Scientist: The target is cysteine-rich DPF motif domain-containing protein 1 from Otophysi, and the design is a 93-residue minibinder.

Target sequence: MDLSGGSALGLFTCELCEMSSPYSFYGQKPPNTRAIVLLEECYGMKDPFSPEREKFLVLGSKCCLCSKTVCVGMDCSLFYTKRFCLPCVRAHLHQFPEQVQNEVLRKKSVQKMSSS

Starting binder: PPSPEQIFLIALQEYLFEKKGISSNKMAYAQLEFENGKPYLYIYDHNGNELEVLDLDELKEFLKFAKENYGMGREEVKEVFEEMGEDVEELFQ

This is the structural model for those sequences.
């Protein structure tokens, strides 16, 4: 009855691609873990198929511009100091640093990201 | 203001990009583990797959980078891994 996703807190749904997954924590530190540092406050879960390992799935978080919940998929969002959904990045692209612009176009070039 | 954990990971993202060409968008989390008394920093993607492992020599190189570029010294690193206690001192030998 409450076995879906183990001890799920709820259902994560990406507002862009509609991917859905149970999540077991929201935050920057997974529960019952030590010495793990997450890049952001996010929705995540422990891998249900590796109960003896402390492996985690980071599902997504909120866009810092529009507050939509978005997954970490490269077609839905990117992270540059904060999480941005791709529609918001594209709508404001020229206001972002060149590094962010290159991440949106990631199949083209990395050279601008490596210049000092 | 960003937390010590955020600063640590941002510095780590830049280090990995500059030294190993790893895109900053691929990293999701890091975990410090001691194996046979030696420290290893494991870096994972969003699916929990291992992207990189830094041994002590690489960790010391990263920590020098983090201090020089982000002001992240011994006390800040100990704060990030405070639950490791005295084991963290191996990073600064």

How do the two fit together?

Colleague: The structures and binding changes here all come from computation, not measurement. The binder's first strand pairs with the target, its A28, A30 and L32 making backbone hydrogen bonds to target L39, V37 and A35. Its first and third helices lean on that same stretch, while its loops reach target F56, V58 and F79. We compare each mutant with the reference, meaning the best design so far.

Scientist: Following Y29→E and F81→W, how does the binder compare with the start?

Colleague: It is predicted to bind worse. Binder Y29, on the first strand, lies against target L38 and F56 and hydrogen-bonds to the latter's backbone. Binder F81, in the third helix, touches target V37. The mutant cannot be placed reliably. Putting a charge against nonpolar residues may be costly, but either substitution could be responsible. The start remains the reference.

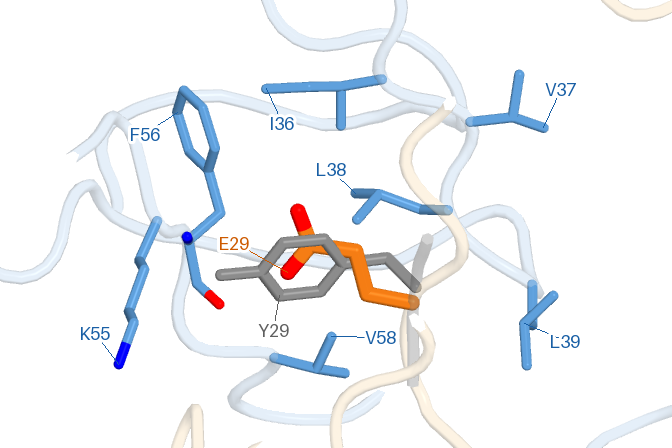
Y29→E near target L38 and F56, with the old side chain gray, the new one orange and target residues blue. Each close-up shows one of several predicted models, with close polar atoms joined by dashes; the text follows the consensus of the predictions, so the two can differ.

Scientist: Do Q13→I and F17→V hurt binding?

Colleague: No, they help greatly in the prediction, and this becomes the reference. Both sit in the first helix. Binder Q13 touches only target L39, whereas isoleucine also reaches F79 and T81, plausibly suiting that largely nonpolar patch. Binder F17 has no stable contact, and valine just grazes target Q99. Binder E14 and S24 gain hydrogen bonds, while E5 and E83 lose contacts. The two substitutions' contributions can't be separated.

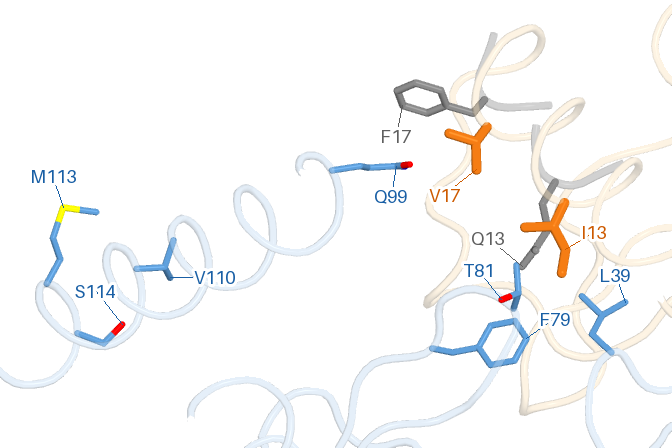
Q13→I and F17→V with target L39, F79, T81 and Q99.

Scientist: So if I introduce H46→W, does binding go down?

Colleague: Yes, predicted binding drops, so histidine stays. At this loop position, both residues pair with the backbone of target V58 and rest against V58 and V72. Binder N49 loses its hydrogen bond to target K55, so the larger ring may disturb the loop.

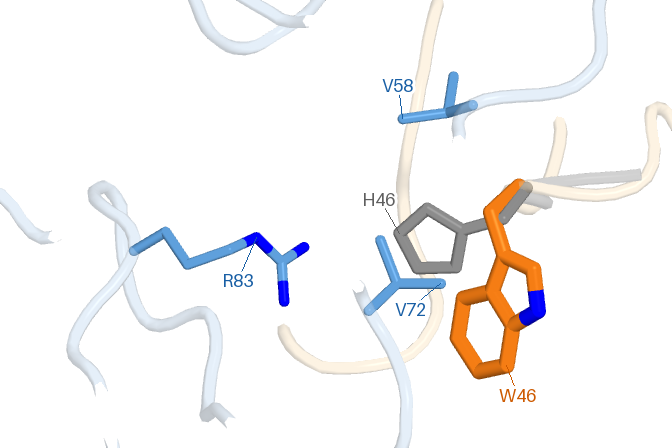
H46→W beside target V58, V72 and R83.

Scientist: Would A30→V leave it binding any differently from the reference?

Colleague: Yes, it is predicted to bind more strongly, and it becomes the reference. The backbone bond to target V37 persists, while binder E5 gains a salt bridge with target K29 and binder Y29 reaches target I36. Binder M84 and E86 lose some packing. Valine favors strand geometry more than alanine does, so it may steady the pairing strand.

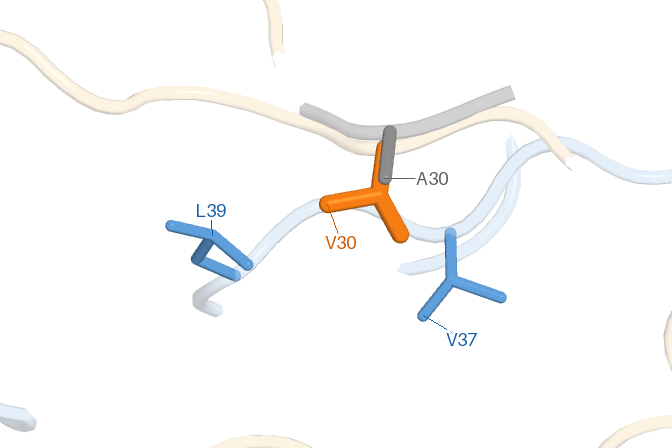
A30→V beside target V37 and L39.

Scientist: Is A28→I an upgrade?

Colleague: No, a large predicted downgrade, and we keep alanine. Binder A28 pairs with the backbone of target L39 and nestles against target V58. With isoleucine, no dependable binding arrangement emerges. Probably a branched side chain cannot fit where the strands come so close.

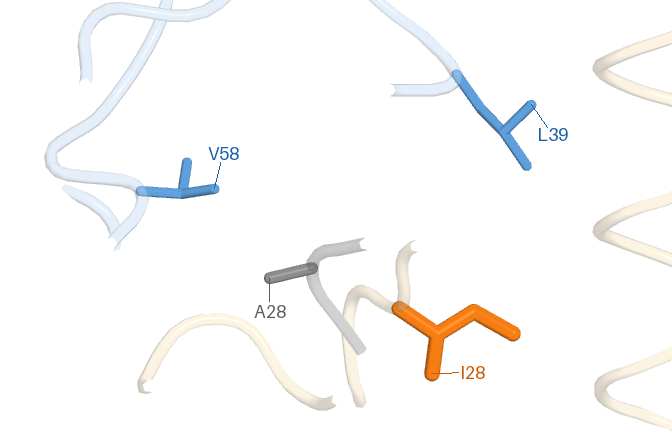
A28→I with target L39 and V58.

Scientist: Imagine the reference with only N25→W and G48→E added. How would its affinity compare?

Colleague: Its predicted affinity is much lower, so neither loop substitution stays. Binder N25 touches target L78 and hydrogen-bonds to the backbone of target F79; tryptophan gives that up to lie against target E103. Binder G48's backbone bond to target R53 is exchanged for glutamate contacts with target K55 and F56. Losing the asparagine's anchoring is a plausible cause, though replacing a flexible glycine could also matter.

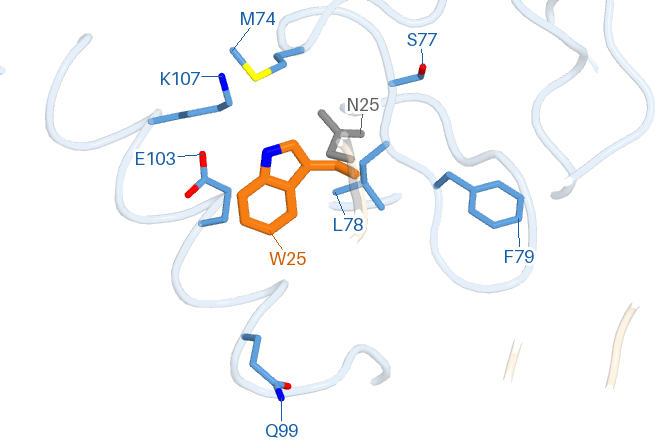
N25→W among target L78, F79 and E103.

Scientist: With E5→D and V17→Y, how does binding compare with the reference?

Colleague: It is predicted to be worse, and the pair is dropped. In the first helix, aspartate loses binder E5's salt bridge to target K29. Tyrosine presses more fully on target Q99 than valine does, yet binder L9 loses target V37 and binder I13 loses target L39. That suggests the helix sits less snugly.

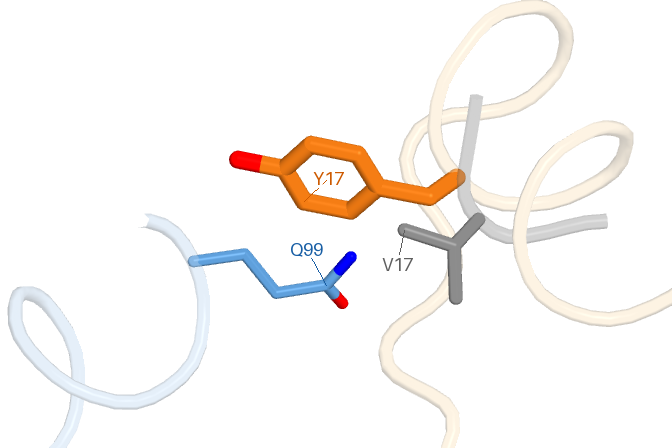
V17→Y beside target Q99.

Scientist: Does E5→D alone hurt binding?

Colleague: No, predicted binding is essentially unchanged, and the reference stands. The shorter side chain again loses target K29, so that salt bridge seems dispensable. By inference, the previous loss comes from V17→Y, alone or through the combination.

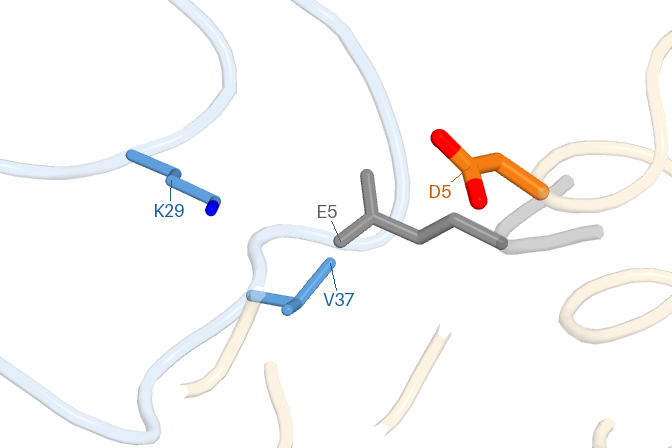
E5→D near target K29 and V37.

Scientist: If I put in A28→L, does binding fall?

Colleague: Yes, it falls steeply in the prediction, so alanine stays. Where alanine fits against target L39 and V58, leucine leaves the binder with no reliable placement. Leucine branches farther from the backbone than isoleucine, which suggests that the trouble is size itself.

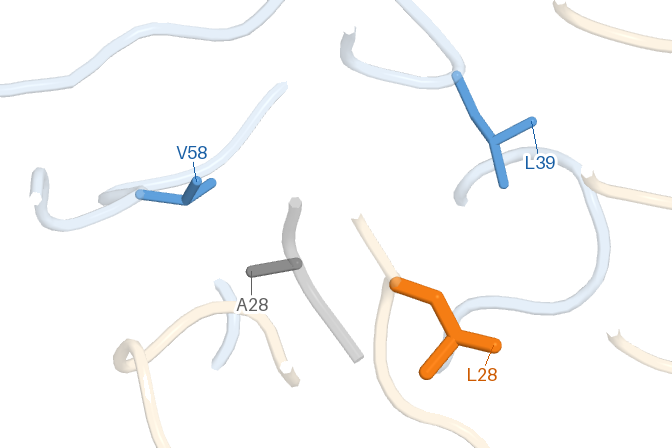
A28→L with target L39 and V58.

Scientist: Would I13→H make it bind any differently?

Colleague: Yes, far more weakly, as modelled, so we keep isoleucine. Histidine still touches target F79 and picks up Y80, but loses L39 and T81. Binder S23 also loses its hydrogen bond to target E103. A flat, polar ring seems a poor replacement for a branched hydrocarbon in this patch.

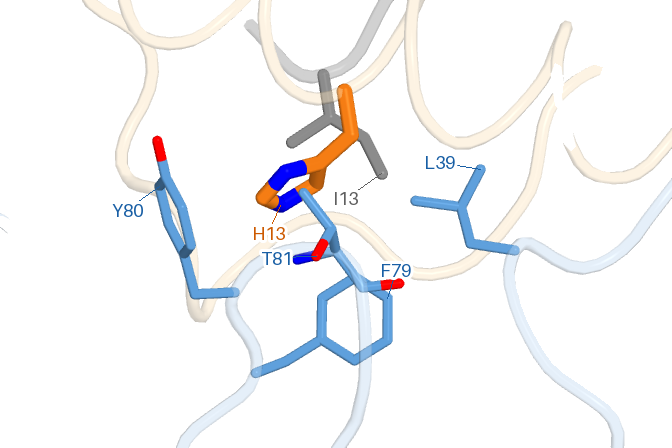
I13→H among target L39, F79, Y80 and T81.

Scientist: Is M27→F with A28→R an upgrade?

Colleague: No, a severe predicted downgrade, and neither is kept. Binder M27, in the loop just before the first strand, rests on target L39, with which binder A28 pairs. The mutant's position on the target is uncertain. That fits crowding at binder position 28 again, although the phenylalanine may contribute.

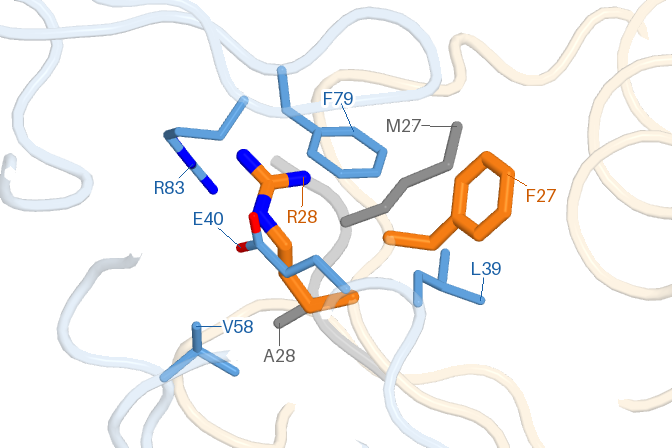
M27→F and A28→R near target L39, E40, V58 and F79.

Scientist: Picture a version differing only by I13→S and M84→L. Where would its affinity stand?

Colleague: Far below the reference in the prediction, so it is set aside. Small, polar serine holds none of isoleucine's contacts with target L39, F79 and T81, and binder E14, S23 and S24 lose hydrogen bonds. In the third helix, leucine touches target R34 and A35 but lacks methionine's backbone bond to A35 and contact with V37. An underfilled patch around binder position 13 is a reasonable explanation, though this pair doesn't isolate it.

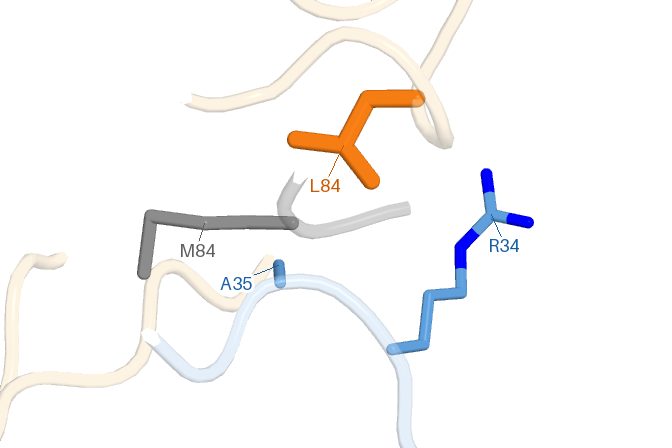
M84→L near target R34 and A35, with the old binder overlaid on the new pose.

Scientist: Following A28→Y and H46→V, how does the binder compare?

Colleague: It is predicted to bind far worse, and the reference stands. Tyrosine keeps alanine's contacts and adds hydrogen bonds to target E40 and R83. But valine lacks histidine's backbone bond to target V58 and contact with V72, and binder Y44 and G48 both lose target R53. The bulky ring may push the neighboring loop away, at a cost its new bonds don't repay.

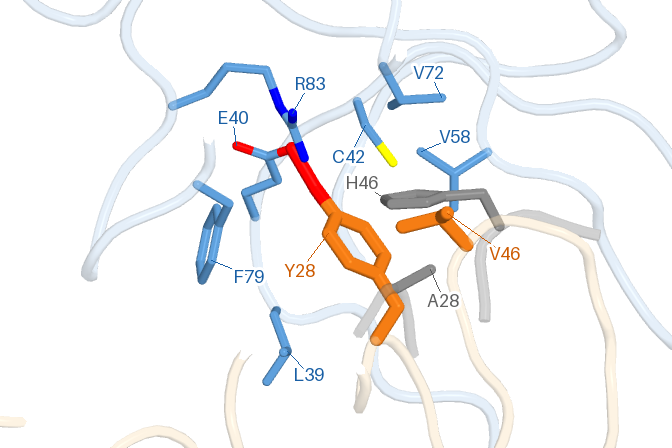
A28→Y and H46→V with target L39, E40, V58, V72 and R83.

Scientist: Does combining I10→Y and N49→E hurt?

Colleague: No, computed binding is about the same, and neither is adopted. In the first helix, tyrosine touches target T81 as isoleucine does. In the loop, glutamate turns a hydrogen bond with target K55 into a salt bridge. Binder Q6 gains a hydrogen bond and binder E14 loses one, so the exchanges may balance out.

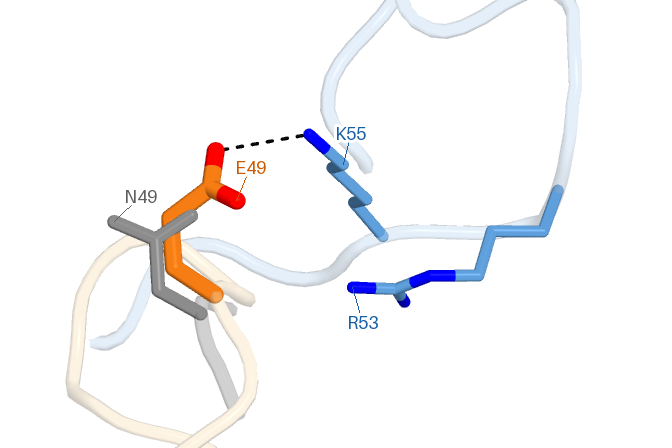
N49→E near target R53 and K55.

Scientist: So if I introduce V30→I and M84→L, does binding go down?

Colleague: No, it is predicted to hold steady, leaving the reference in place. Isoleucine, another strand-favoring residue, keeps the backbone bond to target V37 and adds packing there. Leucine preserves methionine's contacts with target A35 and V37, minus the backbone bond. Its acceptance here points toward serine as the likelier problem when I13→S accompanies it.

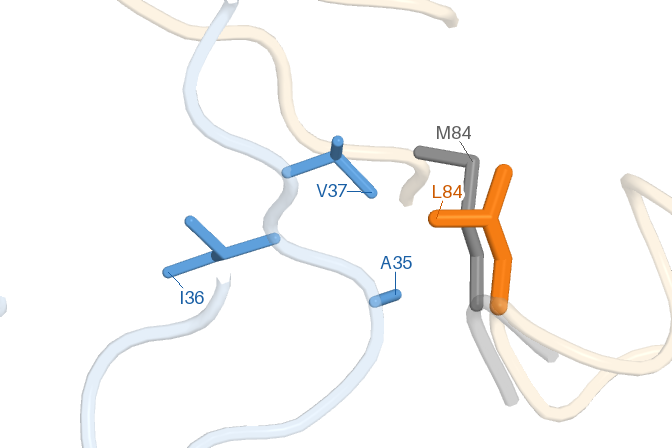
M84→L beside target A35, I36 and V37.

Scientist: Would E14→D with H46→Q change how it binds?

Colleague: No, predicted binding is essentially no different, so we carry neither forward. In the first helix, binder E14 lies against target Y80 and hydrogen-bonds to it, while the shorter aspartate only brushes it. Glutamine reproduces histidine's contacts with target V58 and V72. Neither that hydrogen bond nor the histidine ring appears essential.

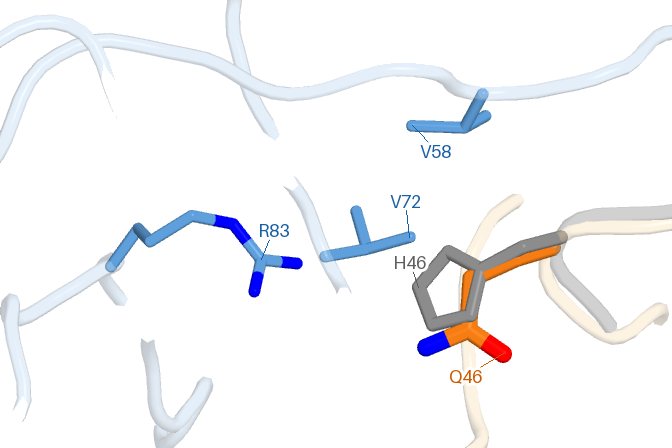
H46→Q beside target V58, V72 and R83.

Scientist: Is H46→I an upgrade?

Colleague: No, more of a predicted sidegrade, and histidine stays. Isoleucine keeps the backbone bond to target V58 and the packing against V58 and V72. Since a backbone bond needs no particular side chain, this site may accept various moderately sized residues.

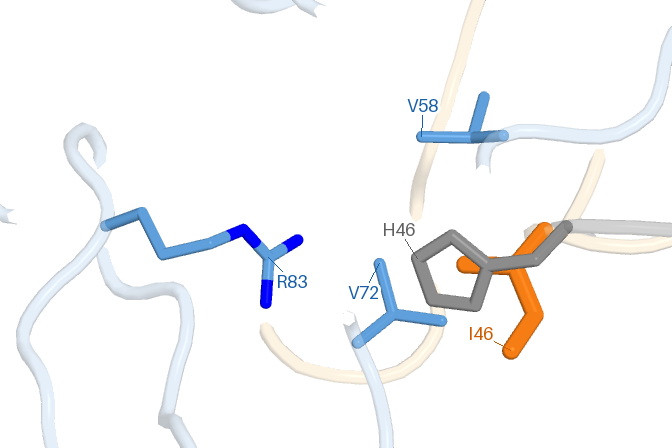
H46→I beside target V58, V72 and R83.

Scientist: Suppose the only difference is Y44→K. How would affinity compare?

Colleague: Expected affinity is comparable, and the reference is unchanged. Binder Y44, on the second strand, lies against target R53, whereas lysine finds no lasting partner. Binder G48 also loses its bond to that arginine. Those contacts may matter little, or gains elsewhere, such as binder V30 against target V37, may compensate.

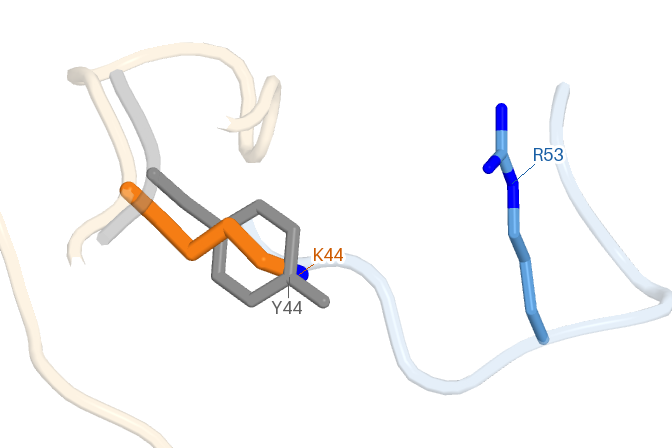
Y44→K near target R53.

Scientist: After S24→Y and H46→V, how does binding compare with the reference?

Colleague: It is predicted to be comparable, so neither loop substitution is adopted. Tyrosine gives up serine's hydrogen bond to the backbone of target F79, stays against Y80 and reaches Q99. Valine here retains all of histidine's contacts with target V58 and V72. That suggests A28→Y is the main burden in the other mutant containing H46→V.

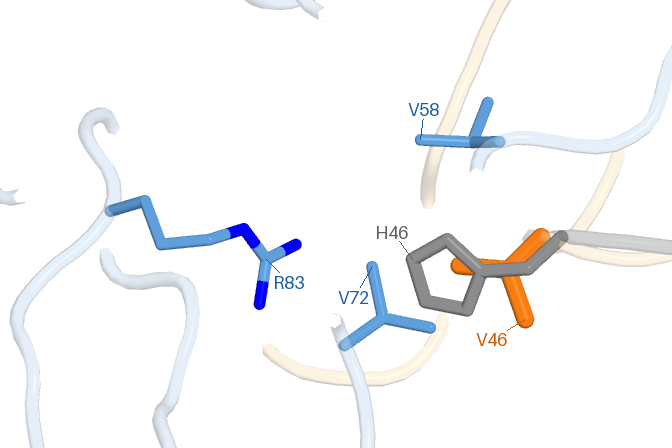
H46→V beside target V58, V72 and R83.

Scientist: Which design comes out best overall?

Colleague: The one carrying Q13→I, F17→V and A30→V. It is predicted to bind far better than the start, with a confidently modelled interface.

Its sequence: PPSPEQIFLIALIEYLVEKKGISSNKMAYVQLEFENGKPYLYIYDHNGNELEVLDLDELKEFLKFAKENYGMGREEVKEVFEEMGEDVEELFQ

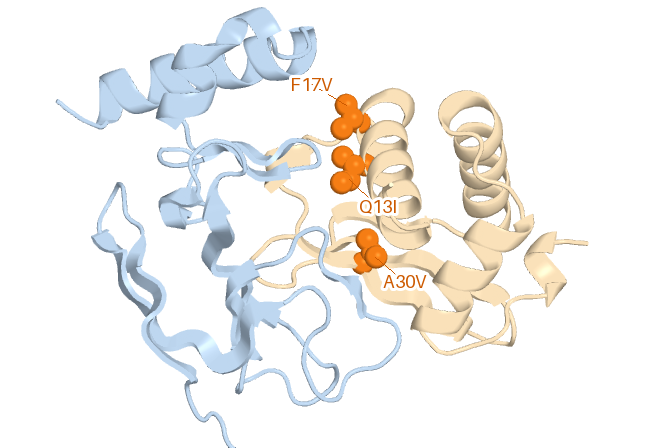
The whole final complex, with the target pale blue, the binder pale orange and side chains that differ from the start as orange spheres.

Scientist: What does this target want from a binder, then?

Colleague: The predictions favor a strand that pairs with the backbone of target A35, V37 and L39. On that binder strand, they favor a small alanine at 28 and a beta-branched valine or isoleucine at 30. The best design also keeps an aromatic residue at 29, spread over target I36, L38 and F56.

In the binder's first helix, they favor isoleucine at 13, bridging target L39, F79 and T81, together with a modest valine at 17. Binder N25 looks worth keeping for its bonds to the backbone of target F79, though the evidence for it, as for binder Y29, comes from a double mutant.

Binder position 46 seems to need its backbone bond to target V58 and a moderate side chain, polar or nonpolar. Binder positions 5, 10, 14, 24, 44, 49 and 84 show some latitude. The predictions argue against bulk at 28, polar residues at 13, tryptophan at 46 and probably large aromatics at 17. They also suggest that an extra hydrogen bond or salt bridge is worth less here than a closely paired strand and a well-filled nonpolar patch.